# Reading a Nanobody Interface: A Methionine-Rich Helical Site

## The two chains

The target was a signal recognition particle protein from Hyphomicrobiales, and the chain shown may be only one domain of it. The signal recognition particle helps deliver newly made proteins to membranes.

Target sequence: MNKLVMIGMTFLLLGANAQAQDFEMMQLAQNLGDVLASEEPCGLTYDQDAIAAFIADKVPADDMGFNSDLSTMTMGASYMFANMSGSQKTAHCAQTERVAKSYGFIQ

The binder was a nanobody, a single antibody domain that contacts its target mainly through three loops, CDR1, CDR2 and CDR3. Residues are numbered sequentially along each chain, not by an antibody scheme.

Starting binder sequence: QVQLQESGGGLVQAGGSLRLSCAASGSFSVILLMDWDRQAPGKQRELVATITDDGDTKYADSVKGRFTISRDNAKNTVYLQMNSLKPEDTAVYYCNALVVSLGMSYGLYWGQGTQVTVSS

This is the structural model for those sequences.
């Protein structure tokens, strides 16, 4: 048995549970960051209380890093939007509206 | 695919210094931001320092004035110079990077971590 596999299995099992939660929260930060960064450039207007409720529902109260991760992902989303063509922006904004409705940010 | 590799951790006496390095490798278009985070046993992950691709930096209040983040874009490497180390700086230090892929997607990538232990 290769030593990396043994070390990986032990730390990955413990780290995999933590890494799976970290990955899920990072994916949430990325998805939410994209939706939030797209509000203004897509001409959308979100319900601020609904955003707060979404955070309260999805993000554990003791996750002190989530806001930093969200800010970072918003930077990535803004970069990608700025580099889209007009047709890509149109498609992106159409999908963003669907997702924002699903999150409850707009009716 | 992006890989981050930390190095430079170890055991040091209080008041001492360490320099951490994190080298990024793989295929990517641009690295927008690189961070150092740390996690002590039983504590939440804490952002320590941030550097953007154009050199803007930010620091946690707990390390401001003692730690300096810097970046060598030619080597895709970020450094953390840690001076005046205290026992409360003991943690696993993680490098992470916000990376734009060649396929026009983006993501946050993490290294495996390097242990820093500061003894009294």
């Amino acid at each position: 048995m290769n030593k990396l596999v043994m070390i990986g299995m032990t730390f990955l099992l413990l780290g995999a549970n933590a890494q799976a939660q970290d990955f899920e929260m990072m994916q949430l930060a990325q998805n939410l960051g994209d939706v939030l960064a797209s509000e203004e450039p897509c001409g959308l207007t979100y319900d601020q209380d609904a955003i707060a409720a979404f955070i309260a529902d999805k993000v554990p109260a003791d996750d002190m890093g989530f806001n930093s991760d969200l800010s970072t992902m918003t930077m990535g989303a803004s970069y990608m939007f700025a580099n889209m063509s007009g047709s890509q922006k149109t498609a992106h904004c159409a999908q963003t509206e669907r997702v924002a409705k699903s999150y409850g940010f707009i009716q | 695919q992006v890989q981050l590799q930390e190095s430079g951790g170890g055991l040091v006496q209080a008041g001492g210094s360490l320099r951490l390095s994190c080298a990024a490798s793989g295929s990517f278009s641009v690295i927008l931001l690189m961070d150092w985070d740390r996690q002590a046993p039983g504590k939440q992950r804490e952002l320590v320092a941030t550097i953007t691709d154009d050199g803007d930096t930010k620091y946690a209040d707990s390390v401001k004035g003692r730690f300096t983040i810097s970046r060598d874009n030619a080597k895709n490497t970020v450094y953390l110079q840690m001076n005046s180390l205290k026992p409360e700086d003991t943690a696993v230090y993680y490098c992470n990077a916000l990376v734009v892929s060649l396929g026009m997607s983006y993501g946050l990538y993490w290294g495996q971590g390097t242990q820093v232990t500061v003894s009294s």

The structures and the binding outcomes below were all computed; no laboratory measurement of affinity supports them.

## The site

The site was mostly helical. Target residues Met26, Met73, Met75 and Met80 offered flexible, greasy surface, Tyr79 added an aromatic ring, and Gly76 and Ala77 left room for neighbouring side chains. Polar character came from Gln30 and Thr72, and negative charge from Asp69 and the loop residue Asp62.

In the starting model, binder residues Val30 and Leu32 in CDR1 and Val100 in CDR3 lay against Tyr79, while Leu33 in CDR1 met Met75. Tyr106 in CDR3 spanned Gln30, Met73, Gly76, Ala77 and Met80. On the framework, Arg45 formed a salt bridge with Asp69. This binder was the first parent, meaning the design on which the next variant was built.

## CDR3 at position 107

The first variant carried alanine in place of Gly107, in CDR3. The substitution was predicted to render the binder more potent at binding the target. Neither glycine nor alanine had a steady target contact, so any benefit was probably indirect. The modelled pose shifted: binder Leu32 gained contact with Gly76 and Met80, and Asp35 hydrogen-bonded to Thr72. In exchange, Leu98 lost Met75, Val100 lost Tyr79, and the backbone of Tyr106 lost its hydrogen bond to Gln30. Ala107 was carried forward into the new parent.

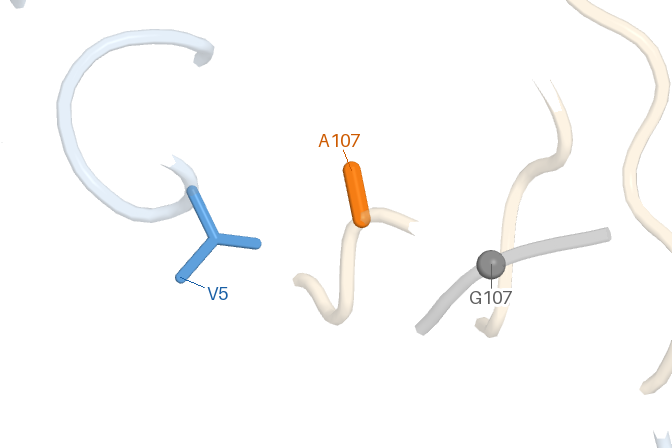
Close-up of alanine in place of Gly107, with the old side chain gray, the new one orange and target residue Val5 blue. The close-ups each come from a single predicted structure, whose polar contacts are dashed; the text goes by what most predictions agree on, which may be fewer bonds.

## CDR1 and CDR2 around Tyr79

The next variant combined arginine in place of Leu32, serine in place of Thr50, tryptophan in place of Asp53 and phenylalanine in place of Tyr109. The binder bearing these substitutions was predicted to underperform the parent. Arg32 gained a hydrogen bond to Tyr79 but gave up Leu32's contacts with Gly76 and Met80. In CDR2, Ser50 still met Met75, whereas Trp53 lost the contact Asp53 had made with Tyr79, and neighbouring Asp54 lost its own. Residue 109, in CDR3, had no steady contact either way. Exchanging a greasy side chain for a charged one beside Met80 may have contributed, but the four changes cannot be separated. The parent stayed as it was.

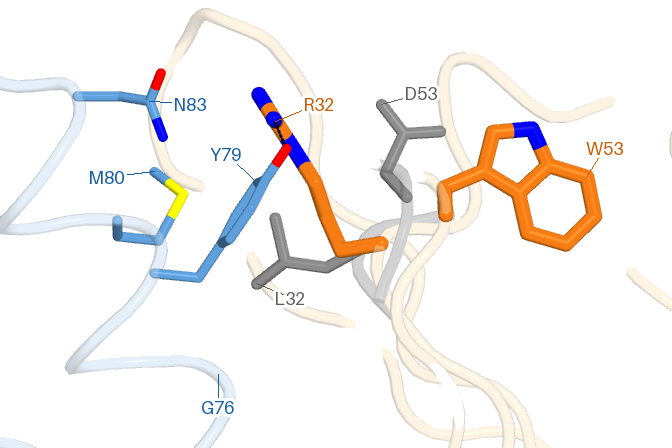
Close-up of arginine in place of Leu32 and tryptophan in place of Asp53, with target residues Gly76, Tyr79, Met80 and Asn83.

## CDR3 at positions 102 and 104

Aspartate in place of Leu102 came next, in CDR3. One would expect this variant, compared with the parent, to bind the target more weakly. Neither side chain had a steady target contact, and no other contact changed. The substitution exchanged a greasy side chain for a negatively charged one, but the contacts do not explain the predicted loss. Leu102 was kept.

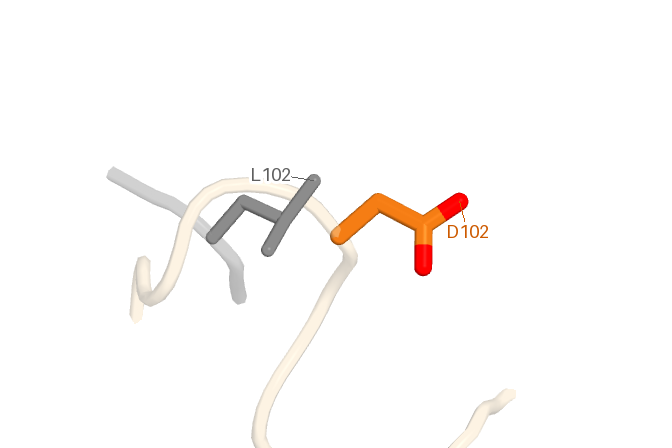
Close-up of aspartate in place of Leu102, where no target residue is close enough to be drawn.

The following variant placed histidine at a nearby CDR3 position, in place of Met104. The predicted binding call for this substitution against the target was no change. Met104 had only grazed Gln30 and Met80, and His104 had no steady contact, so little was there to lose. The parent kept its methionine.

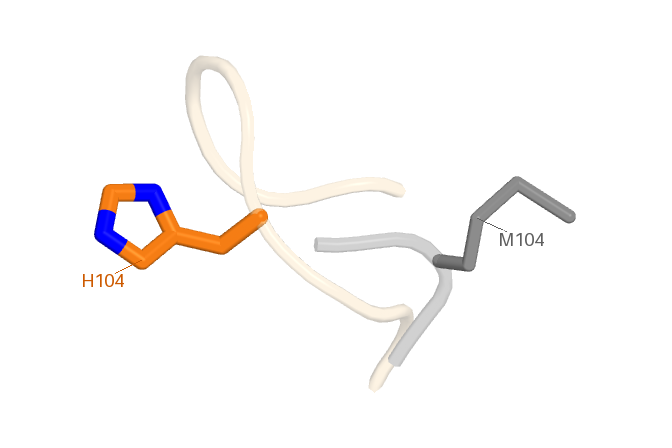
Close-up of histidine in place of Met104, with the old binder laid onto the new pose and no target residue close enough to be drawn.

## The greasy centre: Leu98 and Tyr106

Four substitutions then came together: phenylalanine in place of Leu32, alanine in place of Thr52, methionine in place of Leu98 and threonine in place of Tyr106. The combination was predicted to be strongly unfavorable for binding. In the parent, Leu32 touched Gly76, Tyr79 and Met80; Thr52, in CDR2, touched Tyr79; Leu98 touched Met73; and Tyr106 touched Gln30 and Met80. The variant's pose was too uncertain to say what replaced those contacts. Threonine is smaller than tyrosine and has no ring, which may have mattered, but no single change can be blamed. The parent was retained.

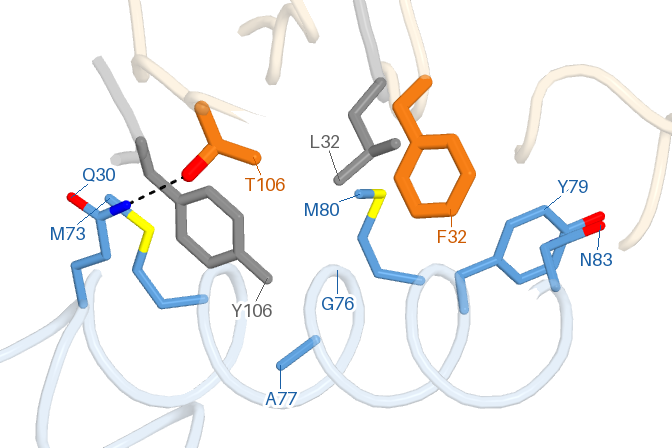
Close-up of phenylalanine in place of Leu32 and threonine in place of Tyr106, with target residues including Gln30, Met73, Tyr79 and Met80.

Another variant paired glycine in place of Asp53 with methionine in place of Leu98. The double mutant was predicted to bind the target less avidly than the parent. Met98 actually touched more of the helix, reaching Thr72 and Gly76 as well as Met73. Gly53, having no side chain beyond hydrogen, only grazed Tyr79, and Leu32 lost Gly76. Asp54 gained a hydrogen bond to Tyr79, and Leu108 gained contact with Thr72. The loss at position 53 may have outweighed these gains, though the pair was not separated. Neither change was kept.

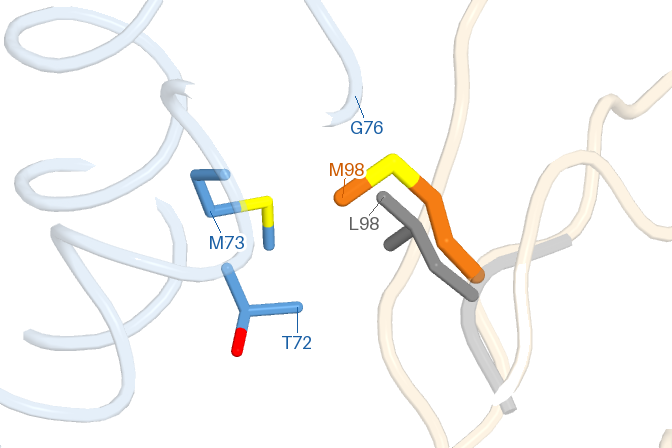
Close-up of methionine in place of Leu98, with target residues Thr72, Met73 and Gly76.

A further combination brought threonine in place of Asp35, methionine in place of Asp54, tyrosine in place of Leu98 and leucine in place of Tyr109. Together they were predicted to render the binder less potent at binding the target. Tyr98 kept Met73 and added Gly76, but Thr35, in CDR1, lost the hydrogen bond Asp35 had made to Thr72, and Met54 only grazed Tyr79. The pose shifted, costing Leu32 its contact with Gly76 and Tyr106 its contact with Gln30. Lost polar pairing at Thr72 is one possible reason among several. The parent stood.

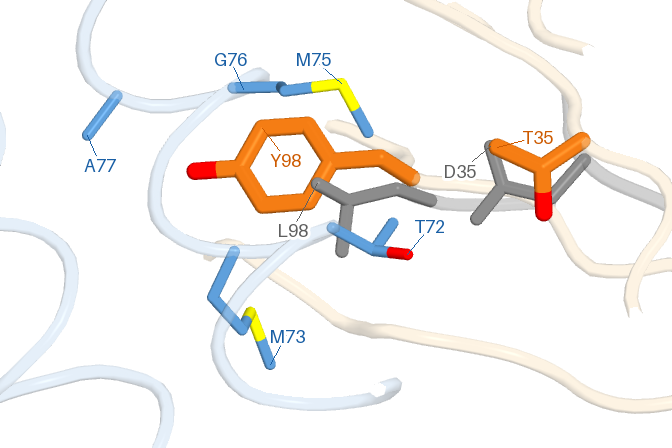
Close-up of tyrosine in place of Leu98 and threonine in place of Asp35, with target residues including Thr72, Met73, Met75 and Gly76.

## CDR1 beside Met75

Asparagine in place of Leu33 was a single substitution in CDR1. The binder bearing it was predicted to underperform the parent. Asn33 still lay against Met75, but a polar side chain suits that greasy neighbour less well, which may be part of the reason. The pose also shifted: Leu32 lost Gly76 and Met80, and Asp35 lost its hydrogen bond to Thr72, despite new contacts from Leu98 to Met75 and Val100 to Tyr79. Leu33 remained in the parent.

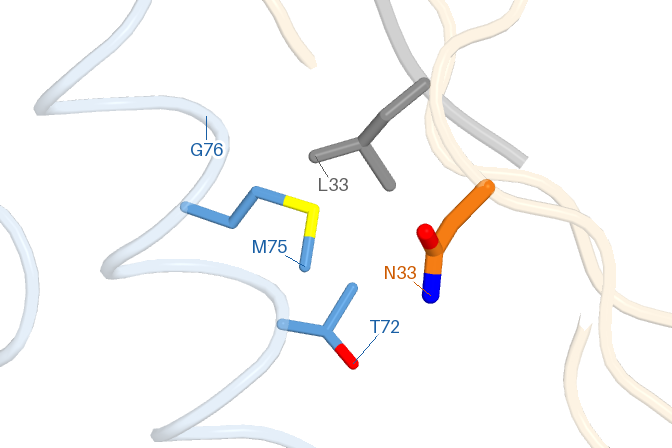
Close-up of asparagine in place of Leu33, with target residues Thr72, Met75 and Gly76.

## Position 30 and the CDR3 positions 103 and 109

Isoleucine in place of Val30, in CDR1, was next joined to serine in place of Gly103, in CDR3. One would expect this double variant, compared with the parent, to bind the target more weakly. Ile30 gained contact with Tyr79, while Ser103, like Gly103, had no steady contact. The pose shift again cost Leu32 its contacts with Gly76 and Met80, and Asp35 its hydrogen bond to Thr72. Those losses may explain the result. Neither substitution was carried forward.

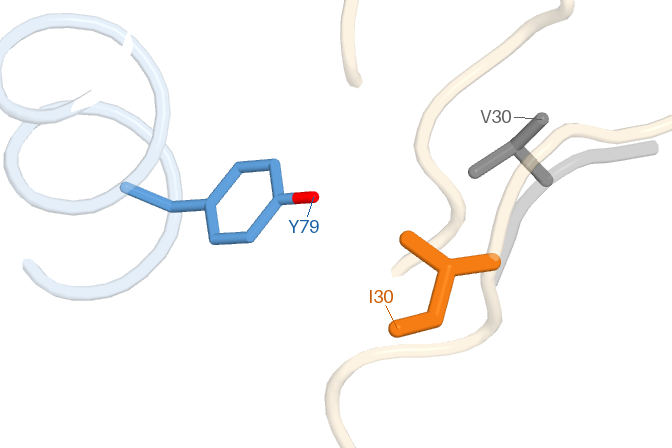
Close-up of isoleucine in place of Val30, with target residue Tyr79.

Leucine in place of Tyr109 was then tried alone. The predicted binding call against the target was a loss. Neither side chain had a steady target contact, but removing the aromatic ring accompanied a shifted pose, in which Leu32 lost Gly76 and Met80 and Asp35 lost Thr72. New contacts with Tyr79 and Met75 did not compensate. The effect was probably indirect, and Tyr109 was kept.

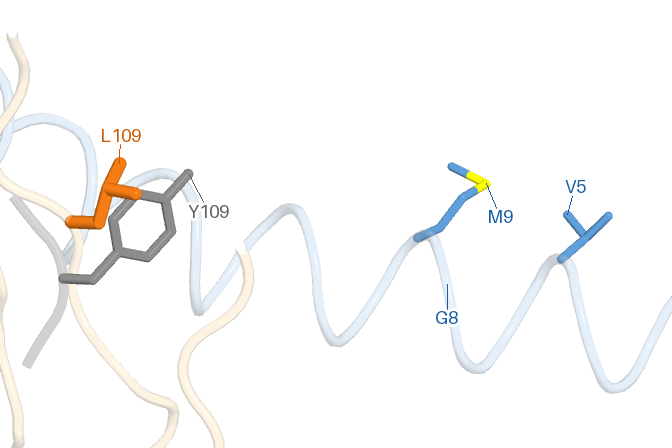
Close-up of leucine in place of Tyr109, with target residues Val5, Gly8 and Met9.

Isoleucine in place of Val30 was also tried alone. The substitution was predicted to be neutral for binding. Both are greasy side chains of similar size, and neither had a steady target contact here. Asp53 gained a hydrogen bond to Tyr79 while Leu32 lost Gly76. This result suggests that Ser103 accounted for much of the earlier double variant's loss. The parent kept Val30.

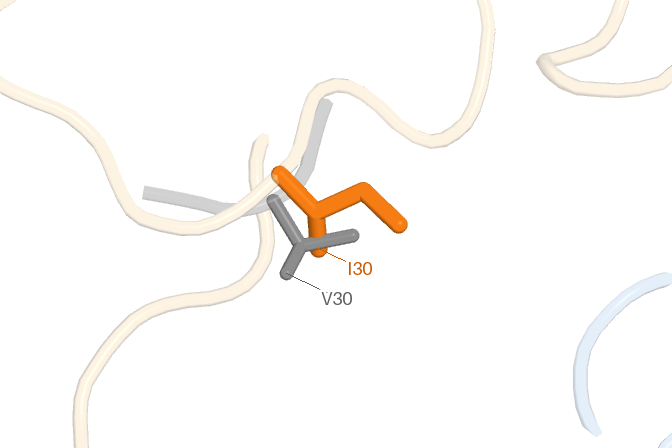
Close-up of isoleucine in place of Val30, where no target residue is close enough to be drawn.

## Positions 35 and 100

The next variant paired serine in place of Asp35, in CDR1, with tryptophan in place of Val100, in CDR3. The double mutant was predicted to bind the target more avidly than the parent. Ser35 lost the hydrogen bond to Thr72, and Leu32 lost Gly76. Trp100, however, lay firmly against Met80, which Val100 had only grazed. The large aromatic surface may have suited methionine and offset the losses, although the pair was not separated. Both substitutions entered the new parent, alongside Ala107.

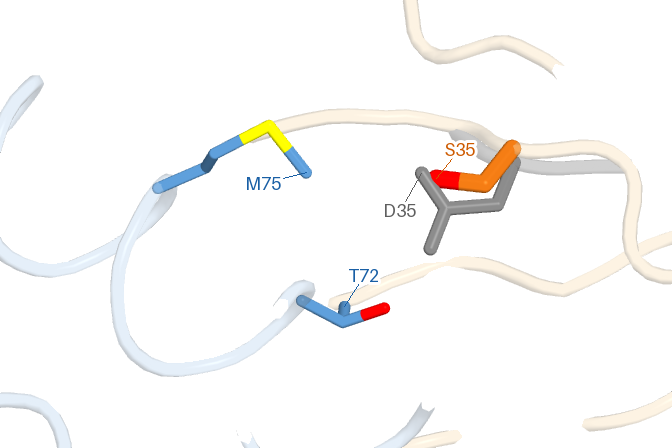
Close-up of serine in place of Asp35, with target residues Thr72 and Met75.

On this parent, isoleucine in place of Val30 was combined with histidine in place of Met104. Together they were predicted to render the binder neither more nor less potent at binding the target. None of the side chains involved, old or new, had a steady target contact, which fits the small effect. The parent was unchanged.

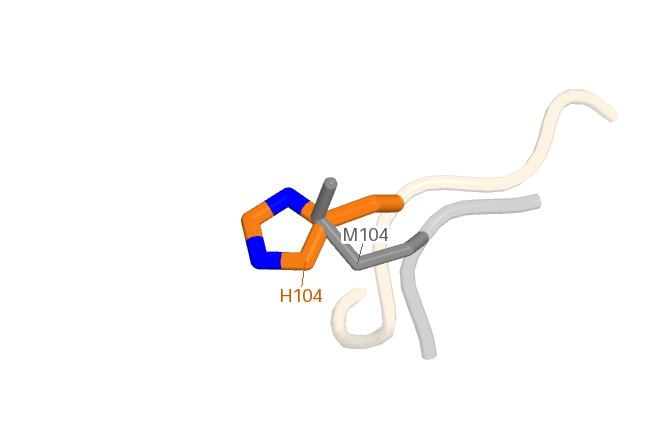
Close-up of histidine in place of Met104, where no target residue is close enough to be drawn.

## CDR1 facing Thr72 and Met75

Four substitutions followed: lysine in place of Leu33, isoleucine in place of Thr57 (in CDR2), aspartate in place of Leu102 and histidine in place of Met104. The binder bearing all four was predicted to outperform the parent. Lys33 kept contact with Met75 and added a hydrogen bond to Thr72, a plausible contribution from a side chain both long and polar. His104 grazed Met80; Ile57 and Asp102 had no steady contact. The pose shift gave Leu98 contact with Met75 and Gly76, but it also brought Asp37 near the like-charged Asp69 and cost hydrogen bonds to Ser68 and Asn67. All four substitutions were carried forward.

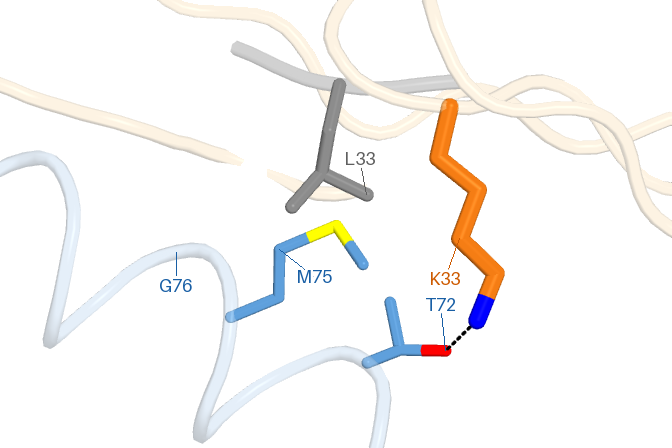
Close-up of lysine in place of Leu33, with target residues Thr72, Met75 and Gly76.

Isoleucine in place of Lys33 then examined that position alone. One would expect this variant, compared with the parent, to bind the target much more weakly. Ile33 still met Met75 but could not make the hydrogen bond to Thr72. Leu98 also lost Met75, and Trp100 lost Tyr79, even as framework hydrogen bonds to Ser68, Asn67 and Met64 appeared. Losing the polar end of lysine is a likely part of the reason. Lys33 stayed.

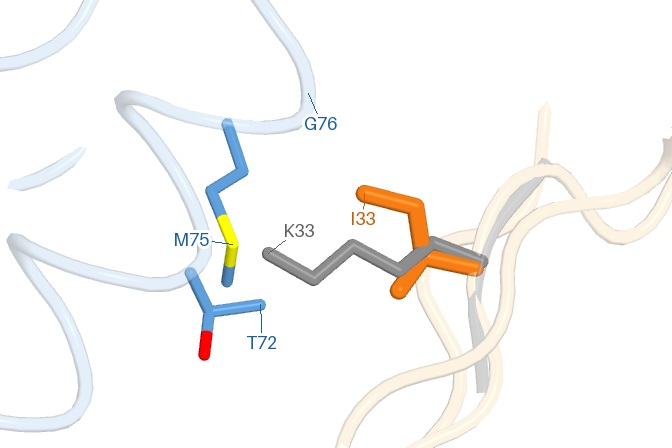
Close-up of isoleucine in place of Lys33, with the old binder laid onto the new pose and target residues Thr72, Met75 and Gly76.

## CDR3 at position 103

Aspartate in place of Gly103 was the last substitution. Its predicted binding call against the target was a gain. Neither residue had a steady target contact; the one recorded difference was that Thr52 gained contact with Met75. That alone hardly explains the result, so the cause remains open. Asp103 was kept.

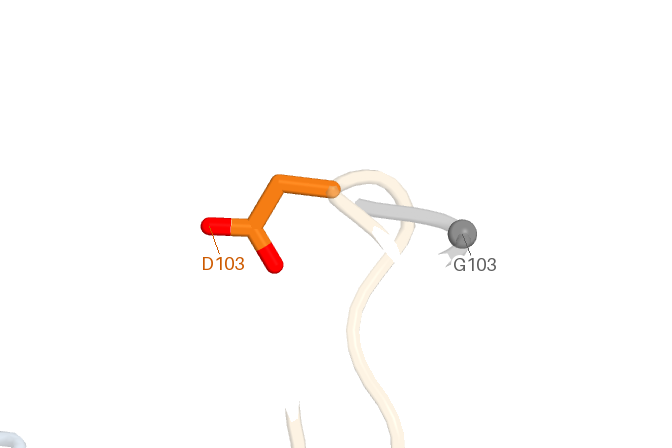
Close-up of aspartate in place of Gly103, with the old binder laid onto the new pose and no target residue close enough to be drawn.

## The finished interface

This last variant was the overall best, predicted to bind far better than the starting binder. It carried Lys33, Ser35, Ile57, Trp100, Asp102, Asp103, His104 and Ala107.

Final binder sequence: QVQLQESGGGLVQAGGSLRLSCAASGSFSVILKMSWDRQAPGKQRELVATITDDGDIKYADSVKGRFTISRDNAKNTVYLQMNSLKPEDTAVYYCNALVWSDDHSYALYWGQGTQVTVSS

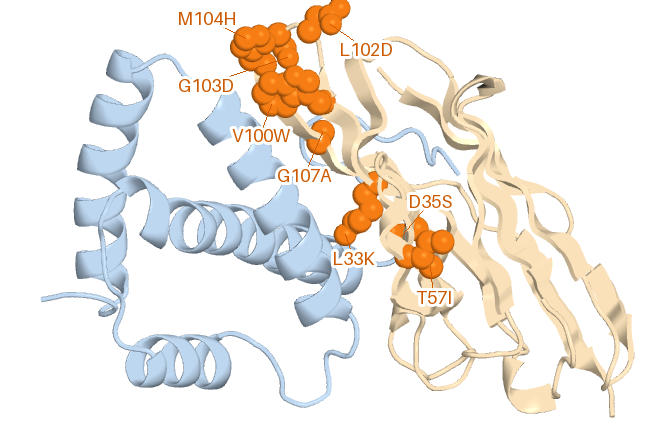
The whole final complex, with the target pale blue, the binder pale orange and the side chains that differ from the start shown as orange spheres.

## What this target wants from a binder

The predictions favored a greasy CDR3 surface against the target's methionines, with polar contacts at its edges. Leu98, Trp100, Tyr106 and Leu108 carried most of that surface in the final model. Tryptophan at 100 was favored only together with Ser35, so its own share is unproven. Replacements at 98 and 106 appeared only in combinations that fared worse, which is a reason for caution rather than proof.

Position 33 gave the clearest lesson: a long side chain that can both lie along Met75 and hydrogen-bond to Thr72. Lysine did both, while isoleucine in its place brought a large predicted loss. Asparagine had also fared worse than leucine in an earlier parent. Leu32 remained against Tyr79, and Arg45 kept its salt bridge with Asp69; a positive charge suits that spot, though position 45 was never varied.

Positions without direct contact still mattered. Leucine at 109 was unfavorable alone, so keeping tyrosine is the safer choice. At 103, aspartate was favored, whereas serine probably was not in an earlier parent. Aspartate at 102 was unfavorable alone early on, yet was later carried within a favorable group, so its effect may depend on context. Positions 30 and 104 tolerated the changes tried. Things to avoid are losing the polar reach to Thr72, trimming the greasy centre, and adding negative charge beside Asp69, the last on general chemical grounds rather than a direct trial.